User: The target is an ApeI dehydratase-like domain-containing protein from Thermodesulfobacteriota.

Target sequence: MSQIRNALLECQTSAATLLEDVVCQRYCLPADFVGFDGHFPDYPIVPAVVQILMAQIVAEQHLGTQLSIRAIDRSKFHRQLKPLDLIDTYCQPKEVRGKAVIDCQLKVDDEVVAAFWLVLNGENQG

Starting minibinder sequence: GLVRARFDAKTGTLTVDADSPEDEEKLKTPEYQNAIRNATRYLKEMVAPDGVENLEFPPSLLQI

Structure prediction before any mutation:
């Protein structure tokens, strides 16, 4: 069982919302969140890989299944995220050229701070 | 600064390369080496054996 995954689940602030096919979930990461350990001393910021995992968890909760991710594409990280930021995570399942992707954006105060696609392997979930 | 990161799920290896001498020196510091180590651990903990095969970040990612 992933320690970081369980910690992130505990940091979701409310029930996810769904508008059309876009799901939104809010996170608030406390200063003692495990992902800040050593990252960085006296300057805690949310690691890029944790931002990706935040979105993966939201997509999995929405779809009701664990996802098999082949690649991360179109990633941009515009701003460092700090403890207690209210981070709205948006996930939109899409199909592009026959491939399933999740279009993800993280926002703080309605400003996009990170964006990326989760490129899925397919639907064979064992 | 710009870095490129690639995760090979088969070997469990995260490779990080910088596009400038300044960012390459940052990557050698203990804090960034620790960040790479932690990111590798998180990716290995999250990925099923048939999960993420390659994780690439476009040039613009310097927050590991």
């Amino acid at each position: 069982m992933s320690q970081i995954r369980n910690a992130l689940l505990e940091c979701q602030t409310s029930a996810a919302t769904l508008l059309e096919d876009v799901v939104c979930q809010r996170y608030c990461l406390p200063a003692d969140f495990v992902g800040f350990d050593g990252h960085f001393p006296d300057y805690p910021i949310v690691p890029a890989v944790v931002q990706i995992l935040m979105a993966q968890i939201v997509a999995e909760q929405h779809l009701g299944t664990q996802l098999s991710i082949r690649a991360i594409d179109r990633s941009k990280f515009h701003r460092q995220l700090k403890p207690l930021d209210l981070i709205d995570t948006y996930c939109q399942p899409k199909e592009v050229r026959g491939k399933a992707v999740i279009d993800c954006q993280l926002k703080v105060d309605d400003e996009v701070v990170a964006a990326f696609w989760l490129v899925l392997n397919g639907e064979n979930q064992g | 600064g710009l870095v490129r990161a690639r995760f090979d799920a088969k070997t469990g290896t995260l490779t990080v390369d910088a596009d400038s001498p300044e960012d390459e020196e940052k990557l050698k510091t203990p804090e960034y080496q620790n960040a790479i180590r932690n990111a590798t651990r998180y990716l290995k903990e999250m990925v099923a054996p048939d999960g993420v095969e390659n994780l690439e970040f476009p040039p613009s990612l310097l927050q590991i």

Reply: All structures and binding effects described here are predictions, not measurements.

User: The first design is Y42V+F57Q. The binder's helix residue Y42 rests against target I4, V49 and V50, and its loop residue F57 against target F77. Compared with the starting template, which is predicted to bind more tightly?

Reply: The template. The variant cannot be placed reliably, so its contacts are unknown. Shrinking one aromatic side chain and making the other polar probably sacrifices hydrophobic contact.

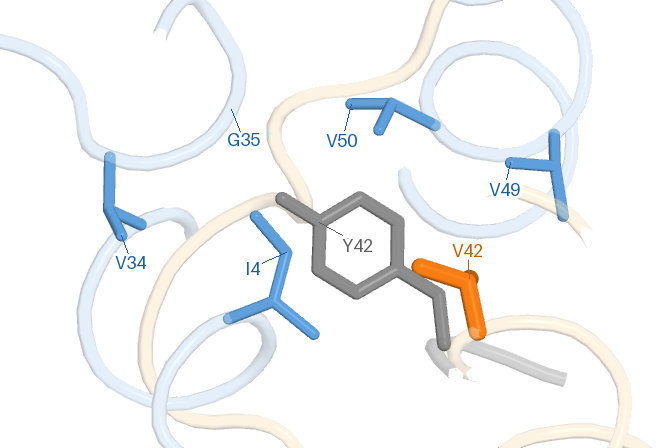
Y42V overlaid on the template's pose near target I4, V49 and V50, with the old side chain gray, the new orange and target residues blue. In every panel, a dashed line is a polar contact in that particular model; the text goes by what most predictions agree on, which may be fewer bonds.

User: Next is A39M+L55E. Binder A39 grazes target V49, and L55 leans on target I72. Does this improve predicted binding, or is it a liability?

Reply: It's a liability, and the pose is uncertain. Glutamate may be a poor partner for the nonpolar I72, or methionine may need more room than position 39 offers.

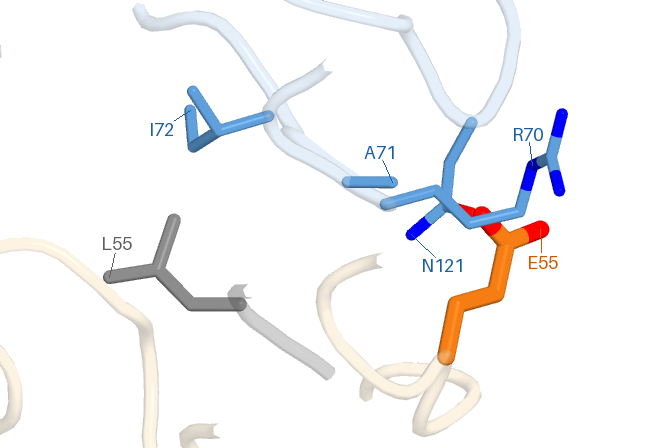
L55E overlaid on the template's pose near target R70, A71 and I72.

User: In L43H+D50N, binder L43 contacts target V49, while D50 has no stable partner. Is the binder expected to bind better?

Reply: No, far worse, with no dependable pose. Polar histidine beside a valine is a plausible cause, though losing the charge at 50 could also matter.

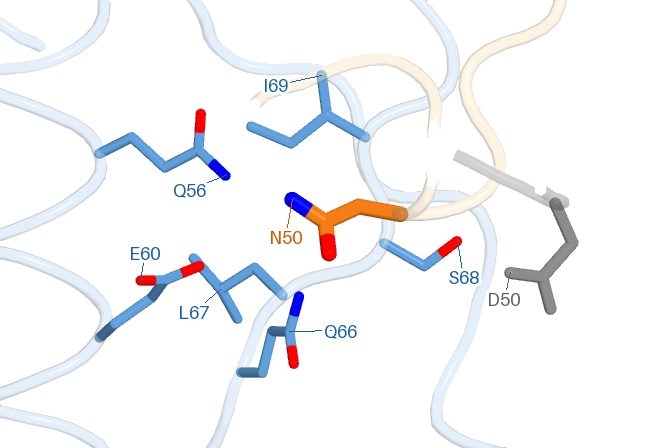
D50N overlaid on the template's pose near target Q56, S68 and I69.

User: Consider A48Q+G51L. Binder A48 makes no lasting contact, and G51 only brushes target N121. Which is modelled to bind more tightly, variant or template?

Reply: The template, by a wide margin. The variant's position is unresolved, and the sparse original contacts don't explain the loss. Two larger side chains might reshape this loop.

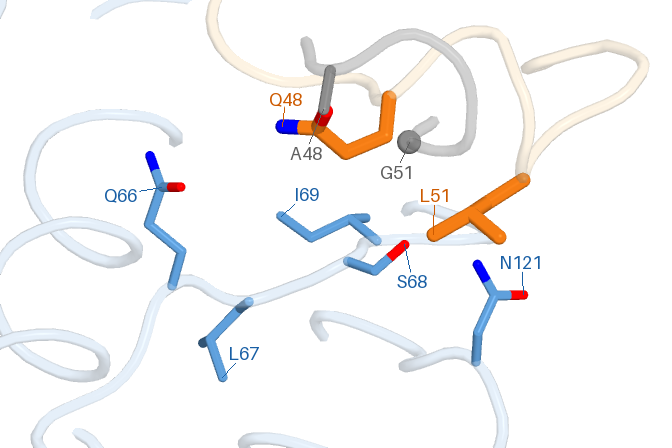
A48Q+G51L near target S68, I69 and N121.

User: With E45F+I64F, binder E45 lightly touches target S2 and I4, and I64 skims target H39, P47, A48 and V49. Is that a predicted improvement or a liability?

Reply: A liability. No trustworthy pose emerges, so the cause is unclear; these marginal sites may not accommodate bulky rings.

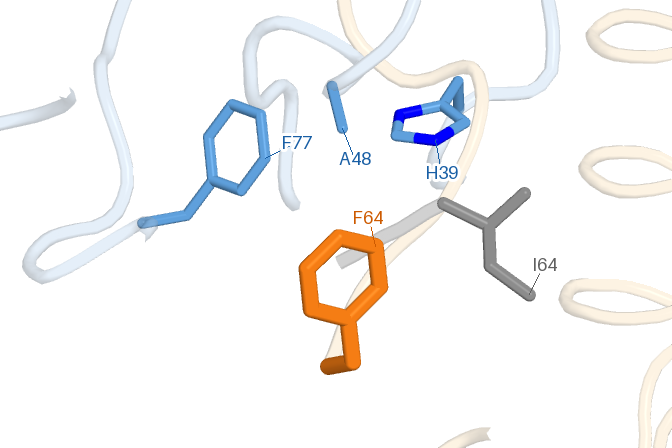
I64F overlaid on the template's pose near target H39, A48 and F77.

User: What about A35R+P58D? Binder A35 sits against target F40, and P58 against target S75. Is computed binding better?

Reply: No, worse, and the arrangement is again uncertain. A long arginine could crowd F40, but its effect can't be separated from the aspartate's.

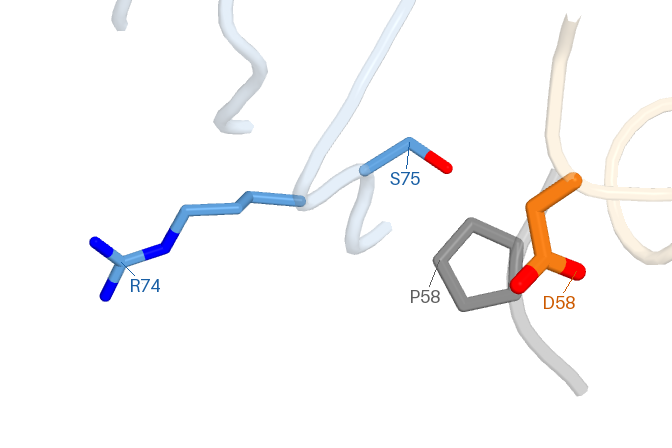
P58D beside target R74 and S75.

User: Y42L+P58E changes binder Y42, which lies on target I4, V49 and V50, and P58, next to target S75. Which should bind more tightly in the predictions?

Reply: The variant, by far, and it becomes the template. L42 keeps I4 and V49, and E58 hydrogen-bonds to S75 through its backbone. Binder M46 gains target V49 and I69, and P59 gains target A48, while the A35 contact with target F40 and the L61 contact with target F77 disappear. Leucine may let the helix settle better, and replacing proline frees a backbone NH. Neither mutation earns the credit alone, and the earlier P58D design suggests that removing proline is no guarantee.

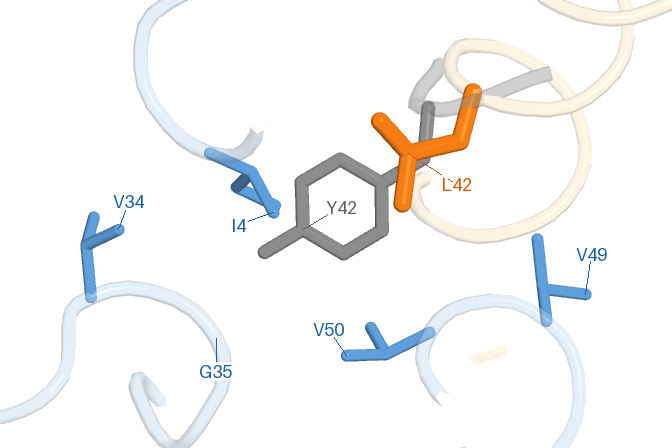
Y42L beside target I4, V49 and V50.

User: On this template comes N34E+A39L. Binder N34 grazes target G38, and A39 now nestles against target V49. Does the pair help or harm predicted binding?

Reply: It harms it greatly. E34 has no consistent partner, and L39 meets target P47 instead. Binder A35 regains target F40, but M46 and A48 lose their backbone hydrogen bonds to target I69. The larger leucine may displace the helix.

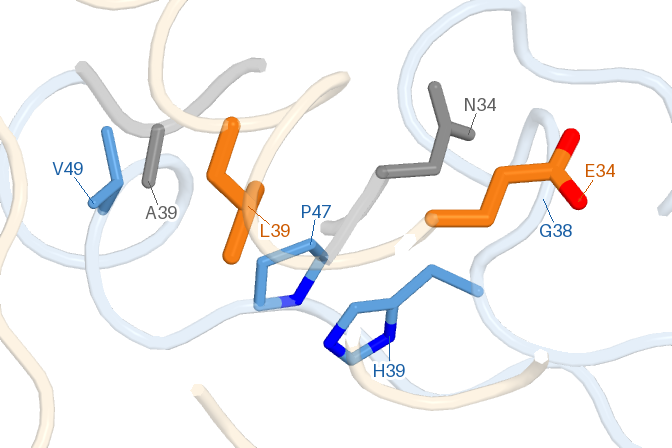
N34E+A39L near target G38, P47 and V49.

User: In N34R+L62S, binder N34 has that glancing contact with target G38, and L62 lies against target F40, Y43 and Q80. Is the binder predicted to bind better?

Reply: Yes, better, and both mutations join the template. R34 still just brushes G38, while S62 trades leucine's packing for a hydrogen bond to Q80. A small polar group may suit this spot, although arginine's share of the gain is unknown.

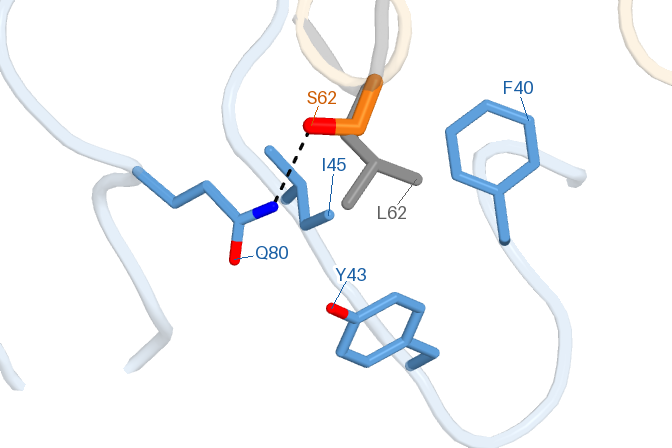
L62S beside target F40, Y43 and Q80.

User: Next, N38S+G51V. Binder N38 is in faint contact with target D37, and G51's backbone hydrogen-bonds to target R70. Which has the tighter computed binding, variant or template?

Reply: Neither; they look equivalent, so the template stays. S38 has no steady partner. V51 and binder L55 lie against R70, and binder D50 forms a salt bridge with it. In exchange, binder E53 loses its backbone bond to R70 and its salt bridge to target K99, and M46 its bond to target Q56. Gains and losses appear to cancel.

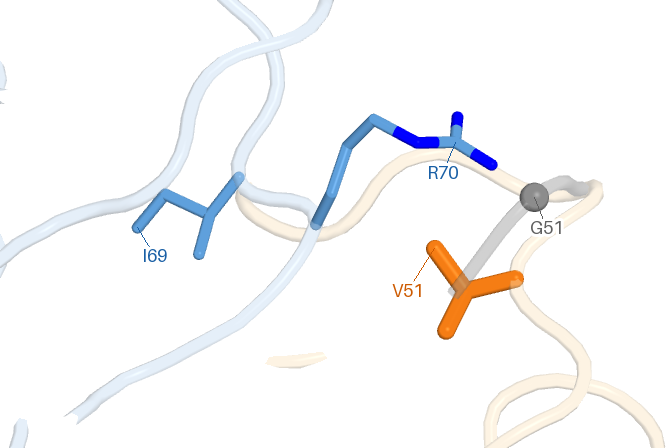
G51V beside target I69 and R70.

User: G51V+P59A again alters the binder glycine bonded to target R70, along with P59, which touches target A48 and F77. Is it a modelled improvement or a liability?

Reply: Neither; it's neutral and isn't kept. A59 retains only F77. V51 again rests on R70, with the same D50 gain and the same E53 and M46 losses, suggesting that valine drives this rearrangement. Proline at 59 seems dispensable here.

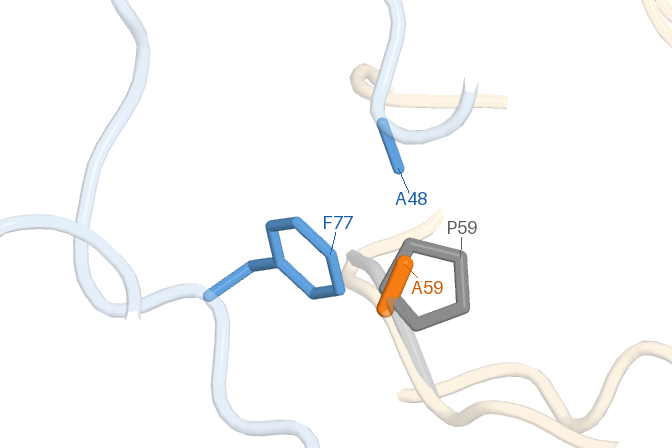
P59A beside target A48 and F77.

User: Now M46L+A48K. Binder M46 contacts target V49, I52, L53 and I69, and its backbone hydrogen-bonds to Q56 and I69. Binder A48 also pairs with I69's backbone. Is expected binding better?

Reply: No, much worse. L46 keeps only L53, K48 merely grazes target S68, and binder G51 loses its bond to target R70. Branched leucine probably can't match methionine's flexible reach, though lysine may also disturb the loop.

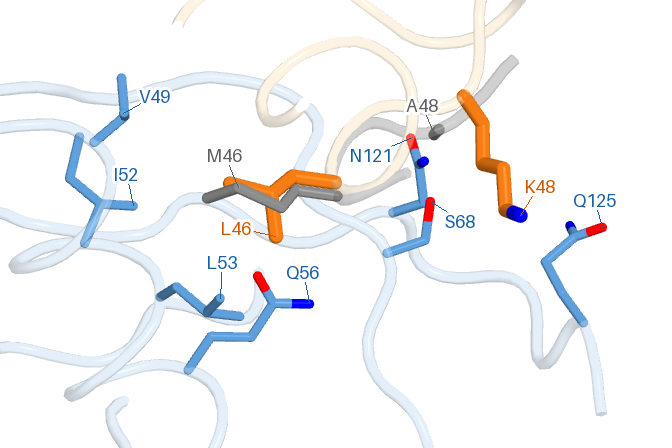
M46L+A48K near target V49, I52, L53 and S68.

User: In A39F+S62V, binder A39 abuts target V49, and S62 hydrogen-bonds to target Q80. Which do the predictions favor, variant or template?

Reply: The template, strongly. F39 touches target A48 and V49, and V62 touches target I45 and Q80 without the hydrogen bond. Binder E56 gains a backbone bond to target S75, but M46 loses target V49 and Q56, and G51 loses R70. Every design enlarging position 39 fares worse, hinting at limited space.

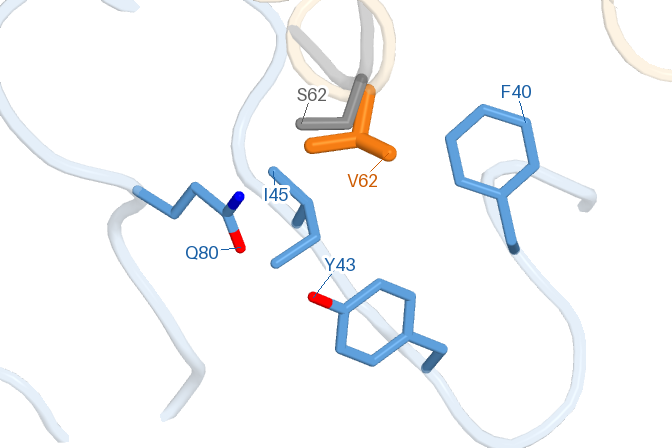
S62V beside target I45 and Q80.

User: E31A+M46P replaces binder E31, which leans on target F40, and M46, with its contacts around target V49, I52, L53 and I69. Is that a predicted benefit or a liability?

Reply: A large liability. A31 hardly reaches F40, and P46 retains only L53. Binder G51 and E53 lose their backbone bonds to target R70, and E53 its bridge to K99. Proline is short and lacks a backbone NH, so it probably distorts the helix end and the following loop.

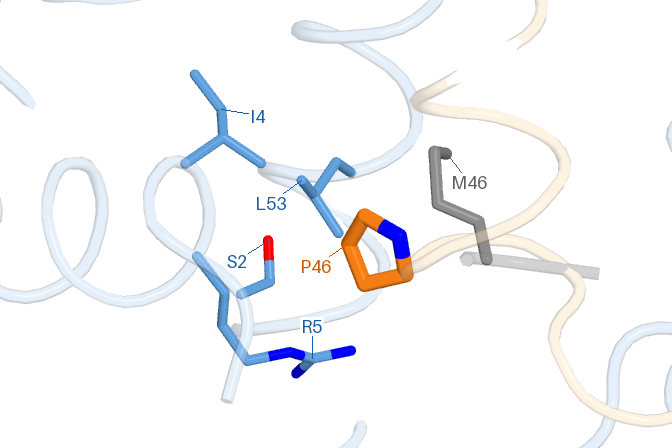
M46P near target I4 and L53, with the template overlaid on the variant's pose.

User: Take E53D+E58P. Binder E53 pairs with target R70's backbone and forms salt bridges with R70 and K99; E58's backbone bonds to target S75. Does the binder bind better in the model?

Reply: No, worse. D53 holds no stable contact, P58 only skims target S75 and F77, and binder M46 loses its bond to target Q56. Aspartate keeps the charge but may be too short, while proline may prevent the S75 bond.

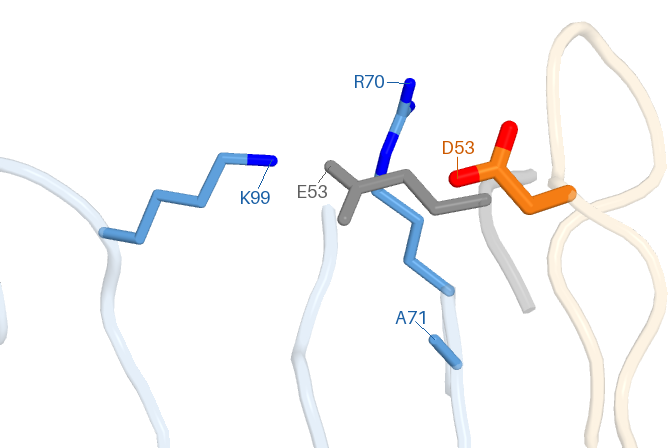
E53D near target R70 and K99.

User: For E45R+V52I, binder E45 brushes target S2, and V52 brushes target R70. Which is computed to bind more tightly?

Reply: The template, by a long way. R45 settles against S2, and I52 has no lasting partner. Binder M46 and G51 lose their bonds to target Q56 and R70, respectively. The mutated residues' own contacts don't explain so large a drop.

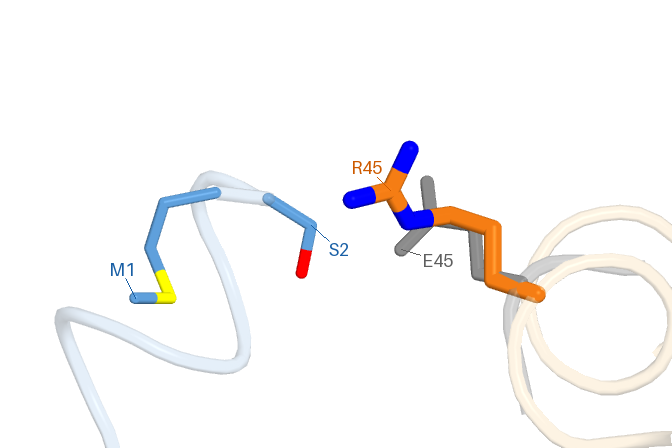
E45R beside target M1 and S2.

User: L43M+M46V changes binder L43, against target V49, and M46, against target V49, I52, L53 and I69. Does it improve predicted binding or weaken it?

Reply: It weakens it. M43 keeps V49. V46 retains I52, L53, I69 and the Q56 bond, but loses V49 and the backbone bond to I69. Binder E45 gains target I4 and a salt bridge to R5, yet binder A39, A48 and G51 lose target V49, I69 and R70, respectively. Valine probably fills methionine's site incompletely.

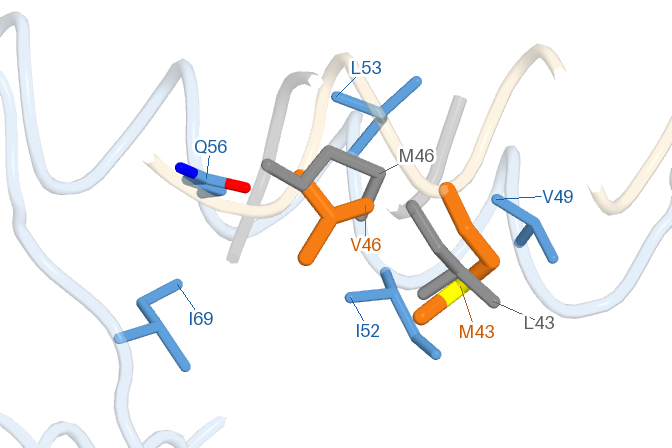
L43M+M46V near target V49, I52, L53 and I69.

User: In L43Q+N54H, binder L43 touches target V49, while N54 hydrogen-bonds to target D73 and, through both backbone and side chain, to I72's backbone. Is predicted binding better?

Reply: No, far worse. Q43 still meets V49, but H54 loses those bonds and only grazes target A71. Binder L42 shifts from target I4 to V50, and M46 loses V49 and Q56. Histidine probably can't reproduce the amide's geometry, and glutamine is a polar neighbor for valine.

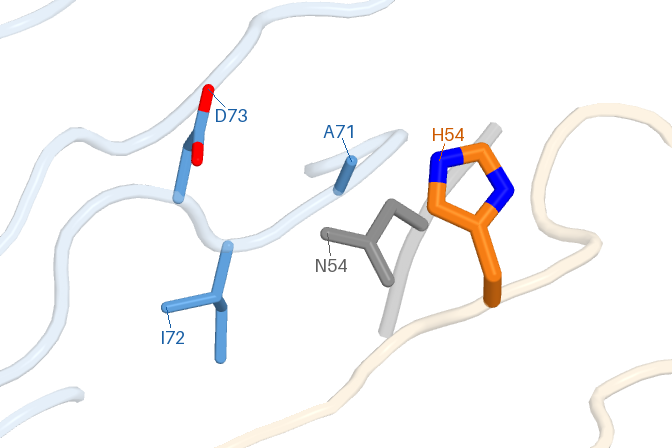
N54H near target A71, I72 and D73.

User: Which design is best overall?

Reply: N34R+Y42L+P58E+L62S, which has a confidently modelled interface and is predicted to bind far better than the start.

Final sequence: GLVRARFDAKTGTLTVDADSPEDEEKLKTPEYQRAIRNATRLLKEMVAPDGVENLEFEPSLSQI

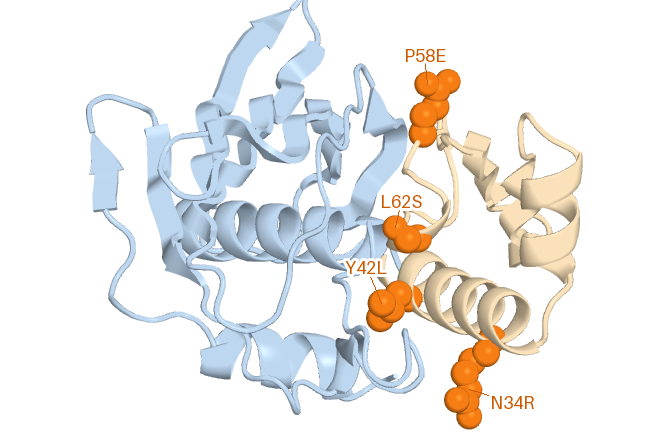
The final complex, with the target pale blue, the binder pale orange and the side chains that differ from the start as orange spheres.

User: What does this target want from a binder?

Reply: Mutations come in pairs, so individual preferences are inferences. The predictions favor nonpolar side chains over target I4, V49, I52 and L53: a small alanine at binder 39, leucines at 42 and 43, and a flexible methionine at 46 that also reaches target I69. Binder L55 and F57 extend this cover to target I72 and F77, while E31 and Y32 rest on target F40.

They also favor a loop that hydrogen-bonds along the target's I69 to D73 strand and on to S75, with alanine at binder 48, a long acid at 53, asparagine at 54 and glutamate at 58. In the tail, binder S62 bonds to target Q80, and Q63 to the backbones of target A48 and R79. Valine at binder 51 and alanine at 59 appear tolerated.

The predictions disfavor designs that enlarge binder 39 or 48, replace M46, shorten E53, restore proline at 58, or put polar side chains at 43, 55 or 57.